Designing a minibinder against an EthD family reductase from Nitriliruptoria

Target sequence: MQSERPPDEAAPEGDVMARFVALYPKPDDVEAFDEYYRTTHLPIAKSWPGMTAYTVTRFSATPRGTEAPYYLMAVAEWQTDEEMAAALRSDAGVASARDAKMMASQFGVTPTMMLGDVF

Starting binder sequence: VNSFTTKKIIALEVYLIMLLDELEQTKNDPDLTPEEKEKAVEEIEEEIREVREELKRAKEEAAQ

Predicted starting complex, target first:
Amino acid sequence: MQSERPPDEAAPEGDVMARFVALYPKPDDVEAFDEYYRTTHLPIAKSWPGMTAYTVTRFSATPRGTEAPYYLMAVAEWQTDEEMAAALRSDAGVASARDAKMMASQFGVTPTMMLGDVF
Amino acid sequence: VNSFTTKKIIALEVYLIMLLDELEQTKNDPDLTPEEKEKAVEEIEEEIREVREELKRAKEEAAQ
Repeated sequence: MQSERPPDEAAPEGDVMARFVALYPKPDDVEAFDEYYRTTHLPIAKSWPGMTAYTVTRFSATPRGTEAPYYLMAVAEWQTDEEMAAALRSDAGVASARDAKMMASQFGVTPTMMLGDVF
Repeated sequence: VNSFTTKKIIALEVYLIMLLDELEQTKNDPDLTPEEKEKAVEEIEEEIREVREELKRAKEEAAQ
């Protein structure tokens, strides 16, 4: 068992500080995109070092029942900006970015990517 | 250094890595004519110069 390092003077809640978000528009061929994402892109992204969480959400509609402006959102989380930066600069980070470019070529979708932190 | 400045520096550093990777792929792309390759390389190199200048400014801001 690896014990968690005690936080500075505090409990471990609130440890996630940094986030990377990718938002993909809807591809014309969602079945092919989903299969590629699940079998090829997702394993690469999950190899990013140091993540505390990685979550993928597919969207279908707005609360008004209209088409969602994005089809798929990926969120990766780290405890610090430094750990996020290290992951994004790593071989796994570069491989993820190359694969996103391949998906743009193959499926016609380019993700909108943003860095943020917990509010 | 505040969080927005830190995130901007991180984003620019990652973008620079991506541009350098794209530059190398473009130089080695067998499907481009020499003229297409030269134009694409010049455009990527210009973006790299702009990103490096922006990164320099962001790092200077973080040091204040």

However plausible they seem, all structures and binding effects described here are computed predictions, not measurements.

1. What does M18N, in the binder's first helix, do to the starting design? Prediction: Computed binding goes up sharply. M18 rests against the target's A97, whereas the shorter, polar N18 only grazes V94 and A97. The binder's E22 also loses its salt bridge to target K101, so the contacts alone do not explain the gain; methionine may simply be too bulky here. This mutant becomes the current lead.

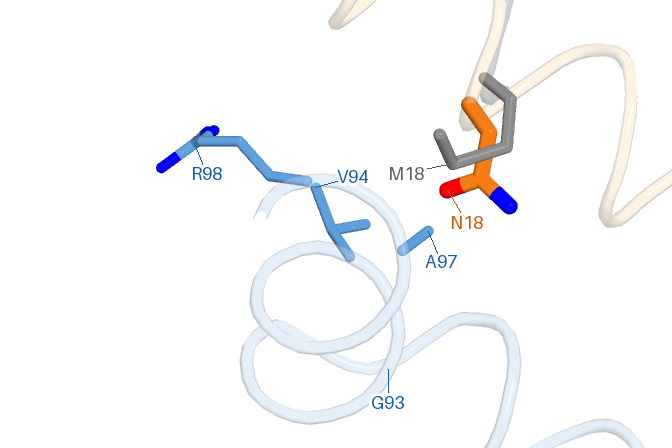
M18N beside target G93, V94, A97 and R98, with the old side chain in gray, the new one in orange and target residues in blue. Each close-up shows one of several predicted models, with close polar atoms joined by dashes; a bond that most other predictions lack is treated as absent in the text.

2. How does the current lead fare with V1M, at the binder's N-terminus, together with A11G in the first helix? Prediction: The double mutant ranks higher. Neither V1 nor M1 keeps a steady hold on the target, and G11, like A11, just brushes target L115. Removing a methyl group might let the helix settle closer, but the contacts show no clear cause and neither replacement can be credited alone. Both are carried forward.

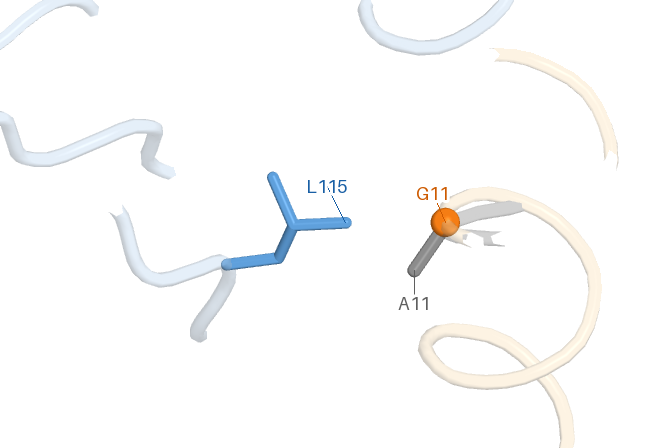
A11G next to the target's L115.

3. What happens when the binder's first helix takes I10F? Prediction: The mutant underperforms the current lead in silico by a wide margin. I10 nestles among target D81, M84, A85 and L115. F10 keeps D81 and A85 and reaches E82, but gives up the hydrophobic M84 and L115. The rigid ring probably cannot fit where the branched aliphatic chain does, so I10 stays.

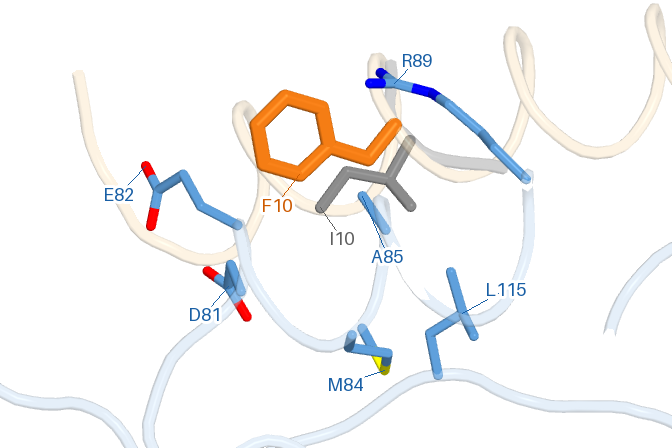
I10F among target D81, E82, M84, A85, R89 and L115.

4. One helical turn along, what is the effect of V14A? Prediction: Computed binding is essentially unchanged. The binder's V14 lies against target L88, and A14 preserves that nonpolar contact. Valine's extra methyl groups seem to add little, since alanine already reaches the same partner. With nothing gained, the current lead keeps V14.

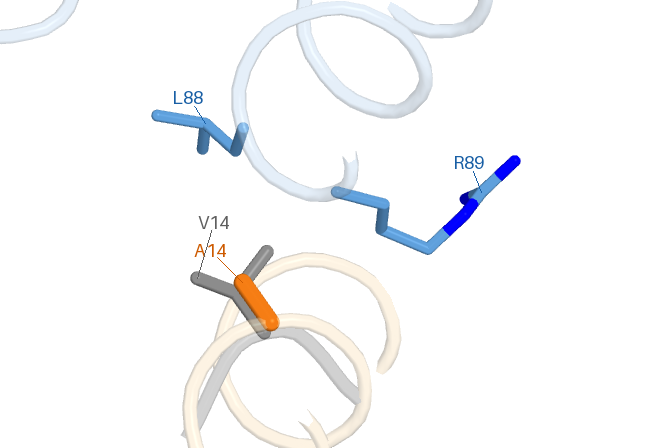
V14A near target L88 and R89.

5. Where does I17Y, another turn along the same helix, place the design? Prediction: It ranks far below the current lead. I17 leans on the target's R89; Y17 meets both R89 and V94, and the binder's V14 now touches R89 too. These added contacts do not account for the drop. One possibility is that the large ring crowds this part of the interface. The replacement is discarded.

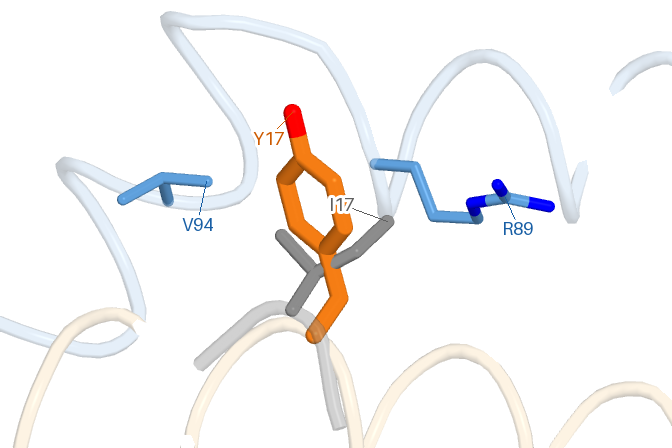
I17Y with the target's R89 and V94.

6. How does the binder respond to V14L? Prediction: Computed binding goes down steeply. L14 contacts target L88 just as valine does, but farther along the helix, binder N18 loses its packing against target A97, and binder E22 against target K101. Since alanine is tolerated at position 14, the longer leucine plausibly acts as a wedge that lifts the helix away. V14 is retained.

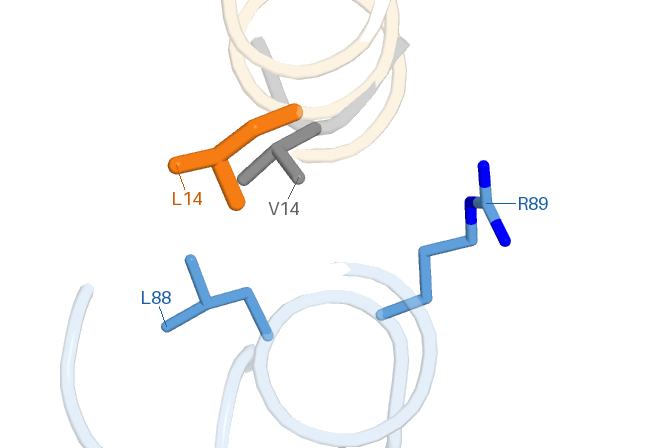
V14L alongside target L88 and R89.

7. What does I17L do to the current lead? Prediction: The two designs rank about level. L17 keeps isoleucine's contact with target R89 and adds one with V94. Leucine has the same size and nonpolar character as isoleucine, which may explain the tie. Tyrosine reaches the same target residues and fares much worse, suggesting that bulk matters more than touching V94. The current lead is unchanged.

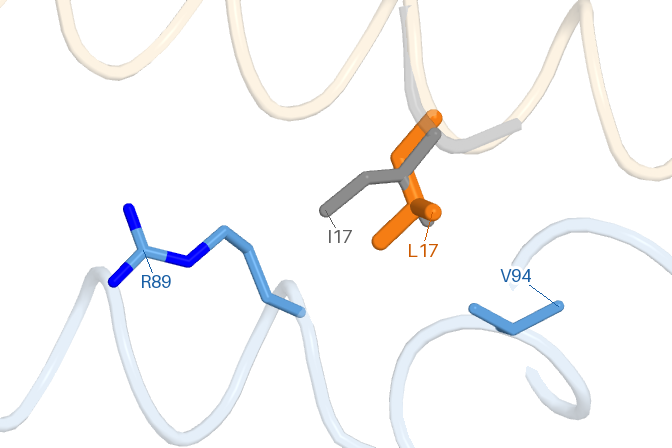
I17L beside target R89 and V94.

8. What follows from K7Y, early in the binder's first helix? Prediction: The mutant underperforms in silico. K7 forms salt bridges with target D81 and D117 while its chain lies along M84, L115 and G116. Y7 covers that surface and hydrogen-bonds to the G116 backbone, but has no charge to pair with the aspartates. Binder S3 also loses its hydrogen bond to target D117, and binder I10 its contact with M84. The new bond apparently cannot repay these losses, and K7 stays.

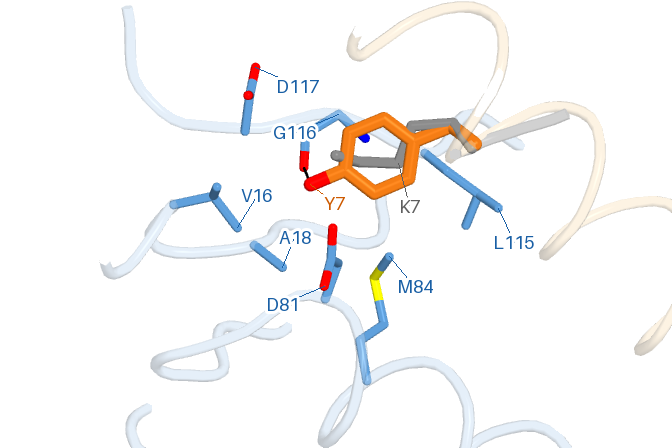
K7Y amid target residues including D81, M84, L115, G116 and D117.

9. How does I10W compare with the current lead? Prediction: It ranks much lower. Whereas the binder's I10 fits against target D81, M84, A85 and L115, the tryptophan mutant cannot be placed reliably on the target, so its contacts are unknown. Taken with I10F, the result suggests that this site has too little room for an aromatic ring. Isoleucine is kept.

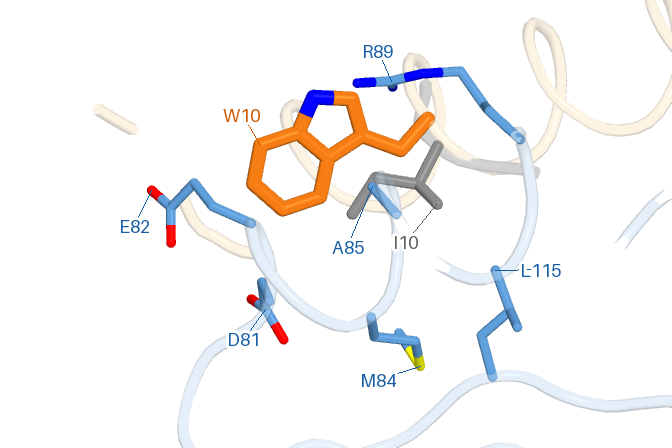
I10W with target D81, E82, M84, A85, R89 and L115.

10. Near the start of the first helix, what does S3R bring? Prediction: The mutant outperforms the current lead in silico. The binder's S3 hydrogen-bonds to target D117, while R3 makes only glancing contact with it, so direct contacts do not explain the gain. A reasonable inference is that the positive charge is drawn to the acidic patch of D81 and D117, an attraction that needs no fixed bond. R3 joins the current lead.

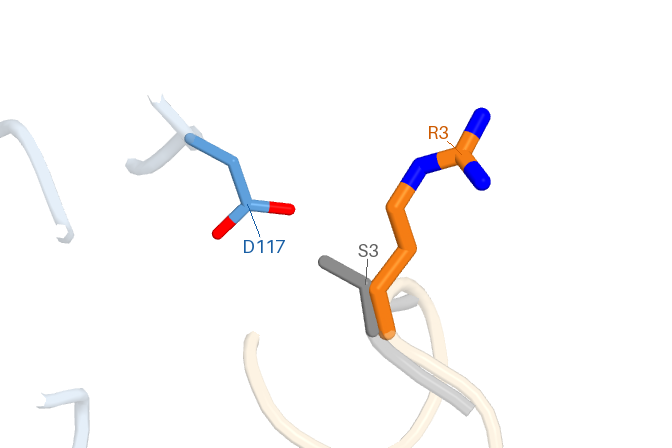
S3R near the target's D117.

11. What is the result of D21Y, in the later part of the first helix? Prediction: Computed binding goes down. The binder's D21 touches target V94 and forms a salt bridge with R98. Y21 keeps only the V94 contact, and binder E22 stops packing against target K101. This basic stretch of the target seems to prefer a carboxylate to a neutral ring, and D21 remains.

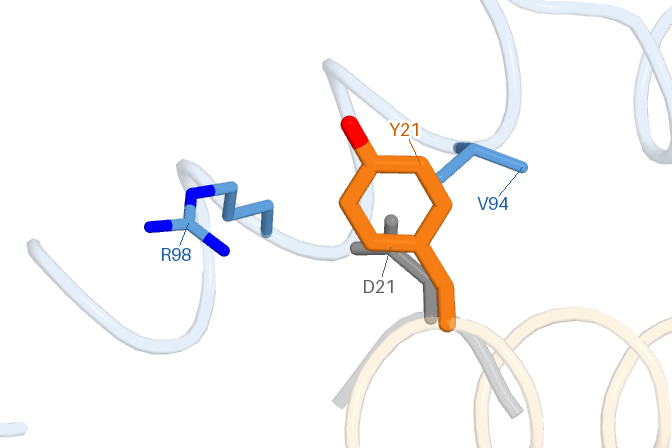
D21Y next to target V94 and R98.

12. How does the design fare with K7D? Prediction: It falls far down the ranking. Lysine's salt bridges to target D81 and D117 vanish, along with its packing against M84, L115 and G116. In their place, the binder's short D7 puts a negative charge close to target D81. Repulsion on top of lost packing would explain why this costs more than tyrosine does. The current lead keeps K7.

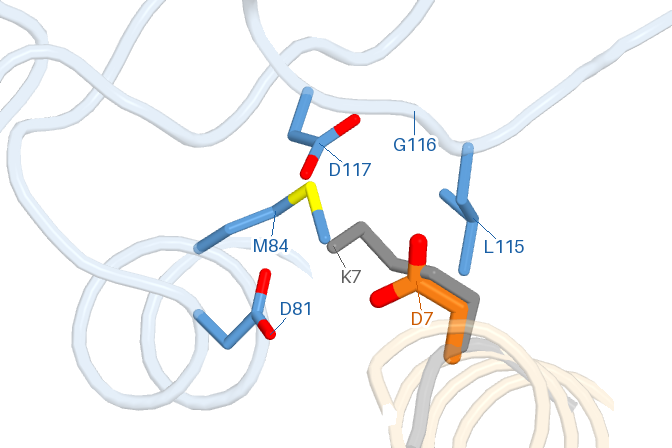
K7D among target D81, M84, L115, G116 and D117.

13. What comes of I17A in the binder? Prediction: Computed binding goes up. A17 still sits against target R89, although binder E22 loses some packing with target K101. No new contact explains the gain, but the replacements at position 17 follow size: tyrosine is much worse, leucine is level and alanine is better. A small side chain probably lets the helix sit more comfortably beside R89, and alanine also favors helical structure. A17 is carried forward.

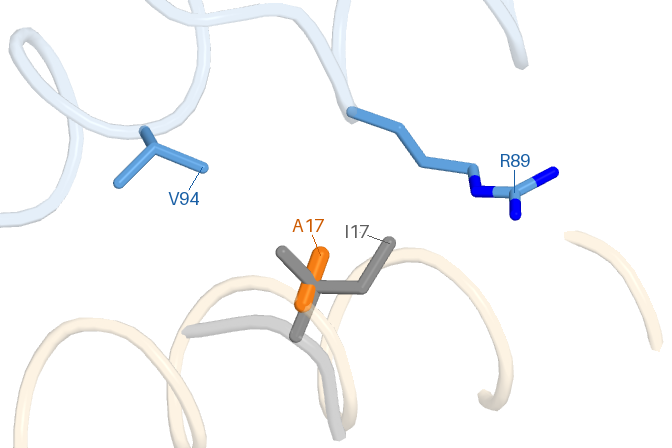
I17A alongside target R89 and V94.

14. What does G11Y do in the binder's first helix? Prediction: The mutant ranks far lower than the current lead. G11, which has no side chain, lies just within reach of target L115. With tyrosine there, the binder finds no dependable position on the target, so no new contacts can be described. The helix likely passes too close to the target at this point to admit a large ring. Glycine is kept.

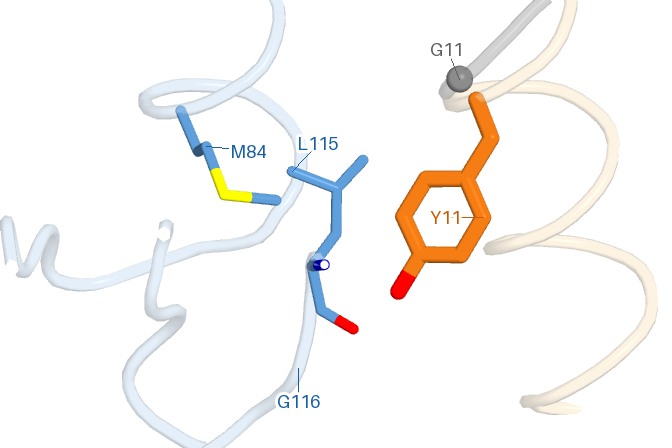
G11Y near target M84, L115 and G116.

15. Where does E22V, late in the first helix, rank against the current lead? Prediction: It ranks lower. In the current lead, E22 forms a salt bridge with the target's K101, whereas the short, uncharged V22 scarcely reaches that lysine. Losing the charge pair is the likely cost, much as with the binder's neighboring D21. Glutamate stays.

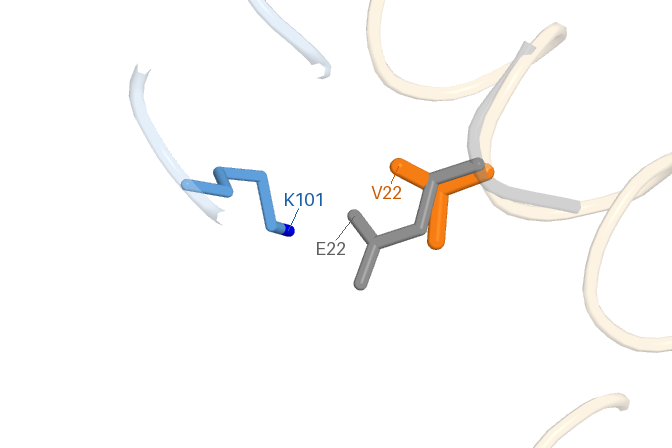
E22V beside the target's K101.

16. What effect does R3E have? Prediction: The mutant heavily underperforms in silico. The binder's R3 only skims target D117. E3 makes closer contact with it, but brings a negative charge near both D117 and D81. The likely repulsion supports the idea that charge matters more than close contact at position 3. R3 is retained.

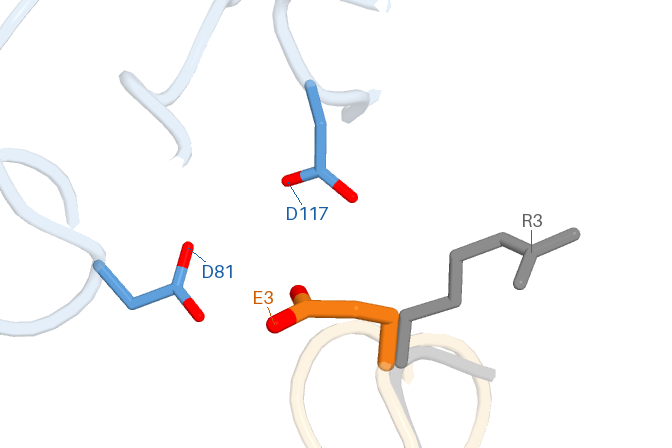
R3E with target D81 and D117.

17. What happens when K7S and Q25Y, toward opposite ends of the first helix, are made together? Prediction: Computed binding goes down greatly. Y25 lies against target R98 as Q25 does. S7 merely grazes target L115, losing lysine's packing and its salt bridges to D81 and D117, and binder I10 slips off target M84. Binder R3 now pairs with those aspartates, without rescuing the design. The earlier position 7 mutants make K7S the likelier cause, but the replacements are not tested separately. Neither is kept.

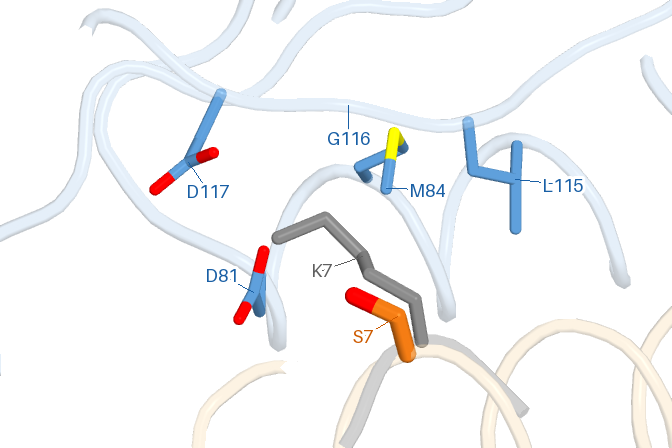
K7S near target D81, M84, L115, G116 and D117.

18. How does R3N measure up to the current lead? Prediction: This mutant ranks lower. The binder's N3 makes a hydrogen bond to target D117, which arginine touches only lightly. Serine makes such a bond as well and also trails arginine, so a neutral hydrogen-bond donor appears to be worth less here than a positive charge. Arginine stays.

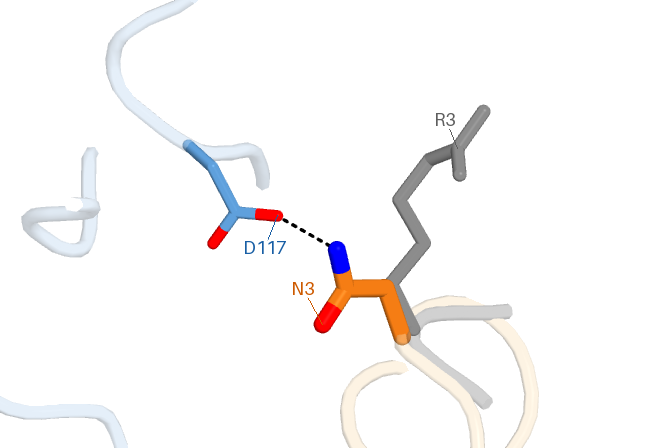
R3N next to target D117.

19. What is the outcome of pairing K7N with I10W in the binder? Prediction: The double mutant underperforms the current lead severely in silico. In the lead, K7 bridges target D81 and D117, and both K7 and I10 rest against target M84 and L115. The mutant's placement is too uncertain for its contacts to be read. I10W alone already causes a large drop in an earlier lead, and asparagine lacks lysine's charge and reach, but its share of this loss is unknown. Both replacements are dropped.

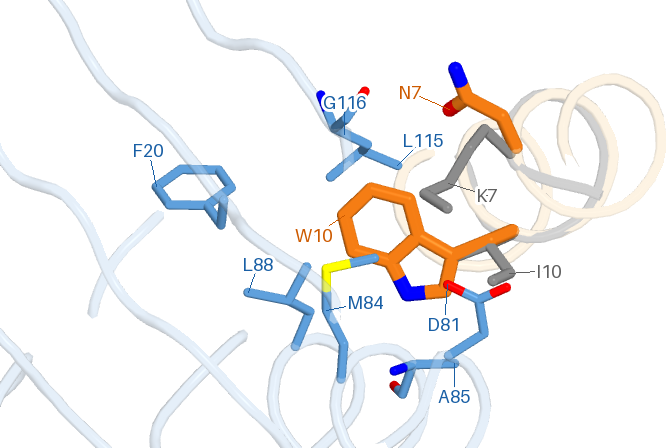
K7N and I10W laid onto the earlier design's pose, among target F20, D81, M84, A85, L88, L115 and G116.

The best design overall is mutant 13, which carries V1M, S3R, A11G, I17A and M18N. It ranks far higher than the starting design, and its interface is predicted with confidence.

Final binder sequence: MNRFTTKKIIGLEVYLANLLDELEQTKNDPDLTPEEKEKAVEEIEEEIREVREELKRAKEEAAQ

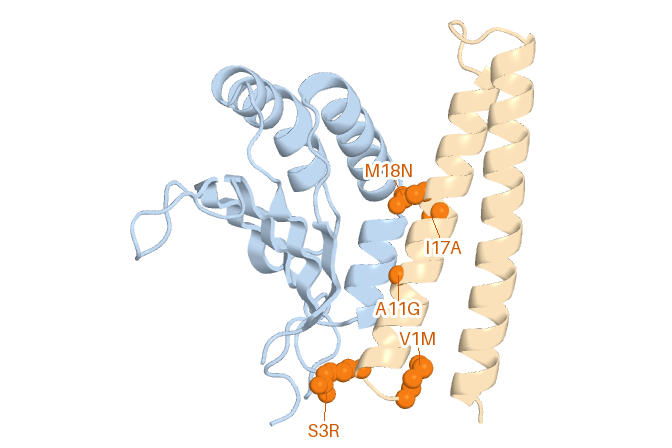
The whole final complex, with the target in pale blue, the binder in pale orange and the side chains that differ from the start as orange spheres.

Against this target, the predictions favor a binder helix that is positive near its start and negative farther along. Binder K7 is central, pairing with target D81 and D117 while lying along M84, L115 and G116, and an arginine at position 3 suits the same acidic patch. Later in the helix, binder D21 and E22 are best kept acidic to meet target R98 and K101. Binder E13 forms a salt bridge with target R89, T6 rests on target D81 and Q25 on target R98, though none of these three is tested alone.

Between the charged ends, the predictions favor a close fit with modest side chains: isoleucine at binder position 10 against target M84, A85 and L115, a very small residue at 11, valine or alanine at 14 against target L88, alanine at 17 beside target R89, and asparagine over methionine at 18. They argue against aromatic rings at 10, 11 and 17, leucine at 14, acidic residues at 3 and 7, and giving up the charges at 7, 21 and 22.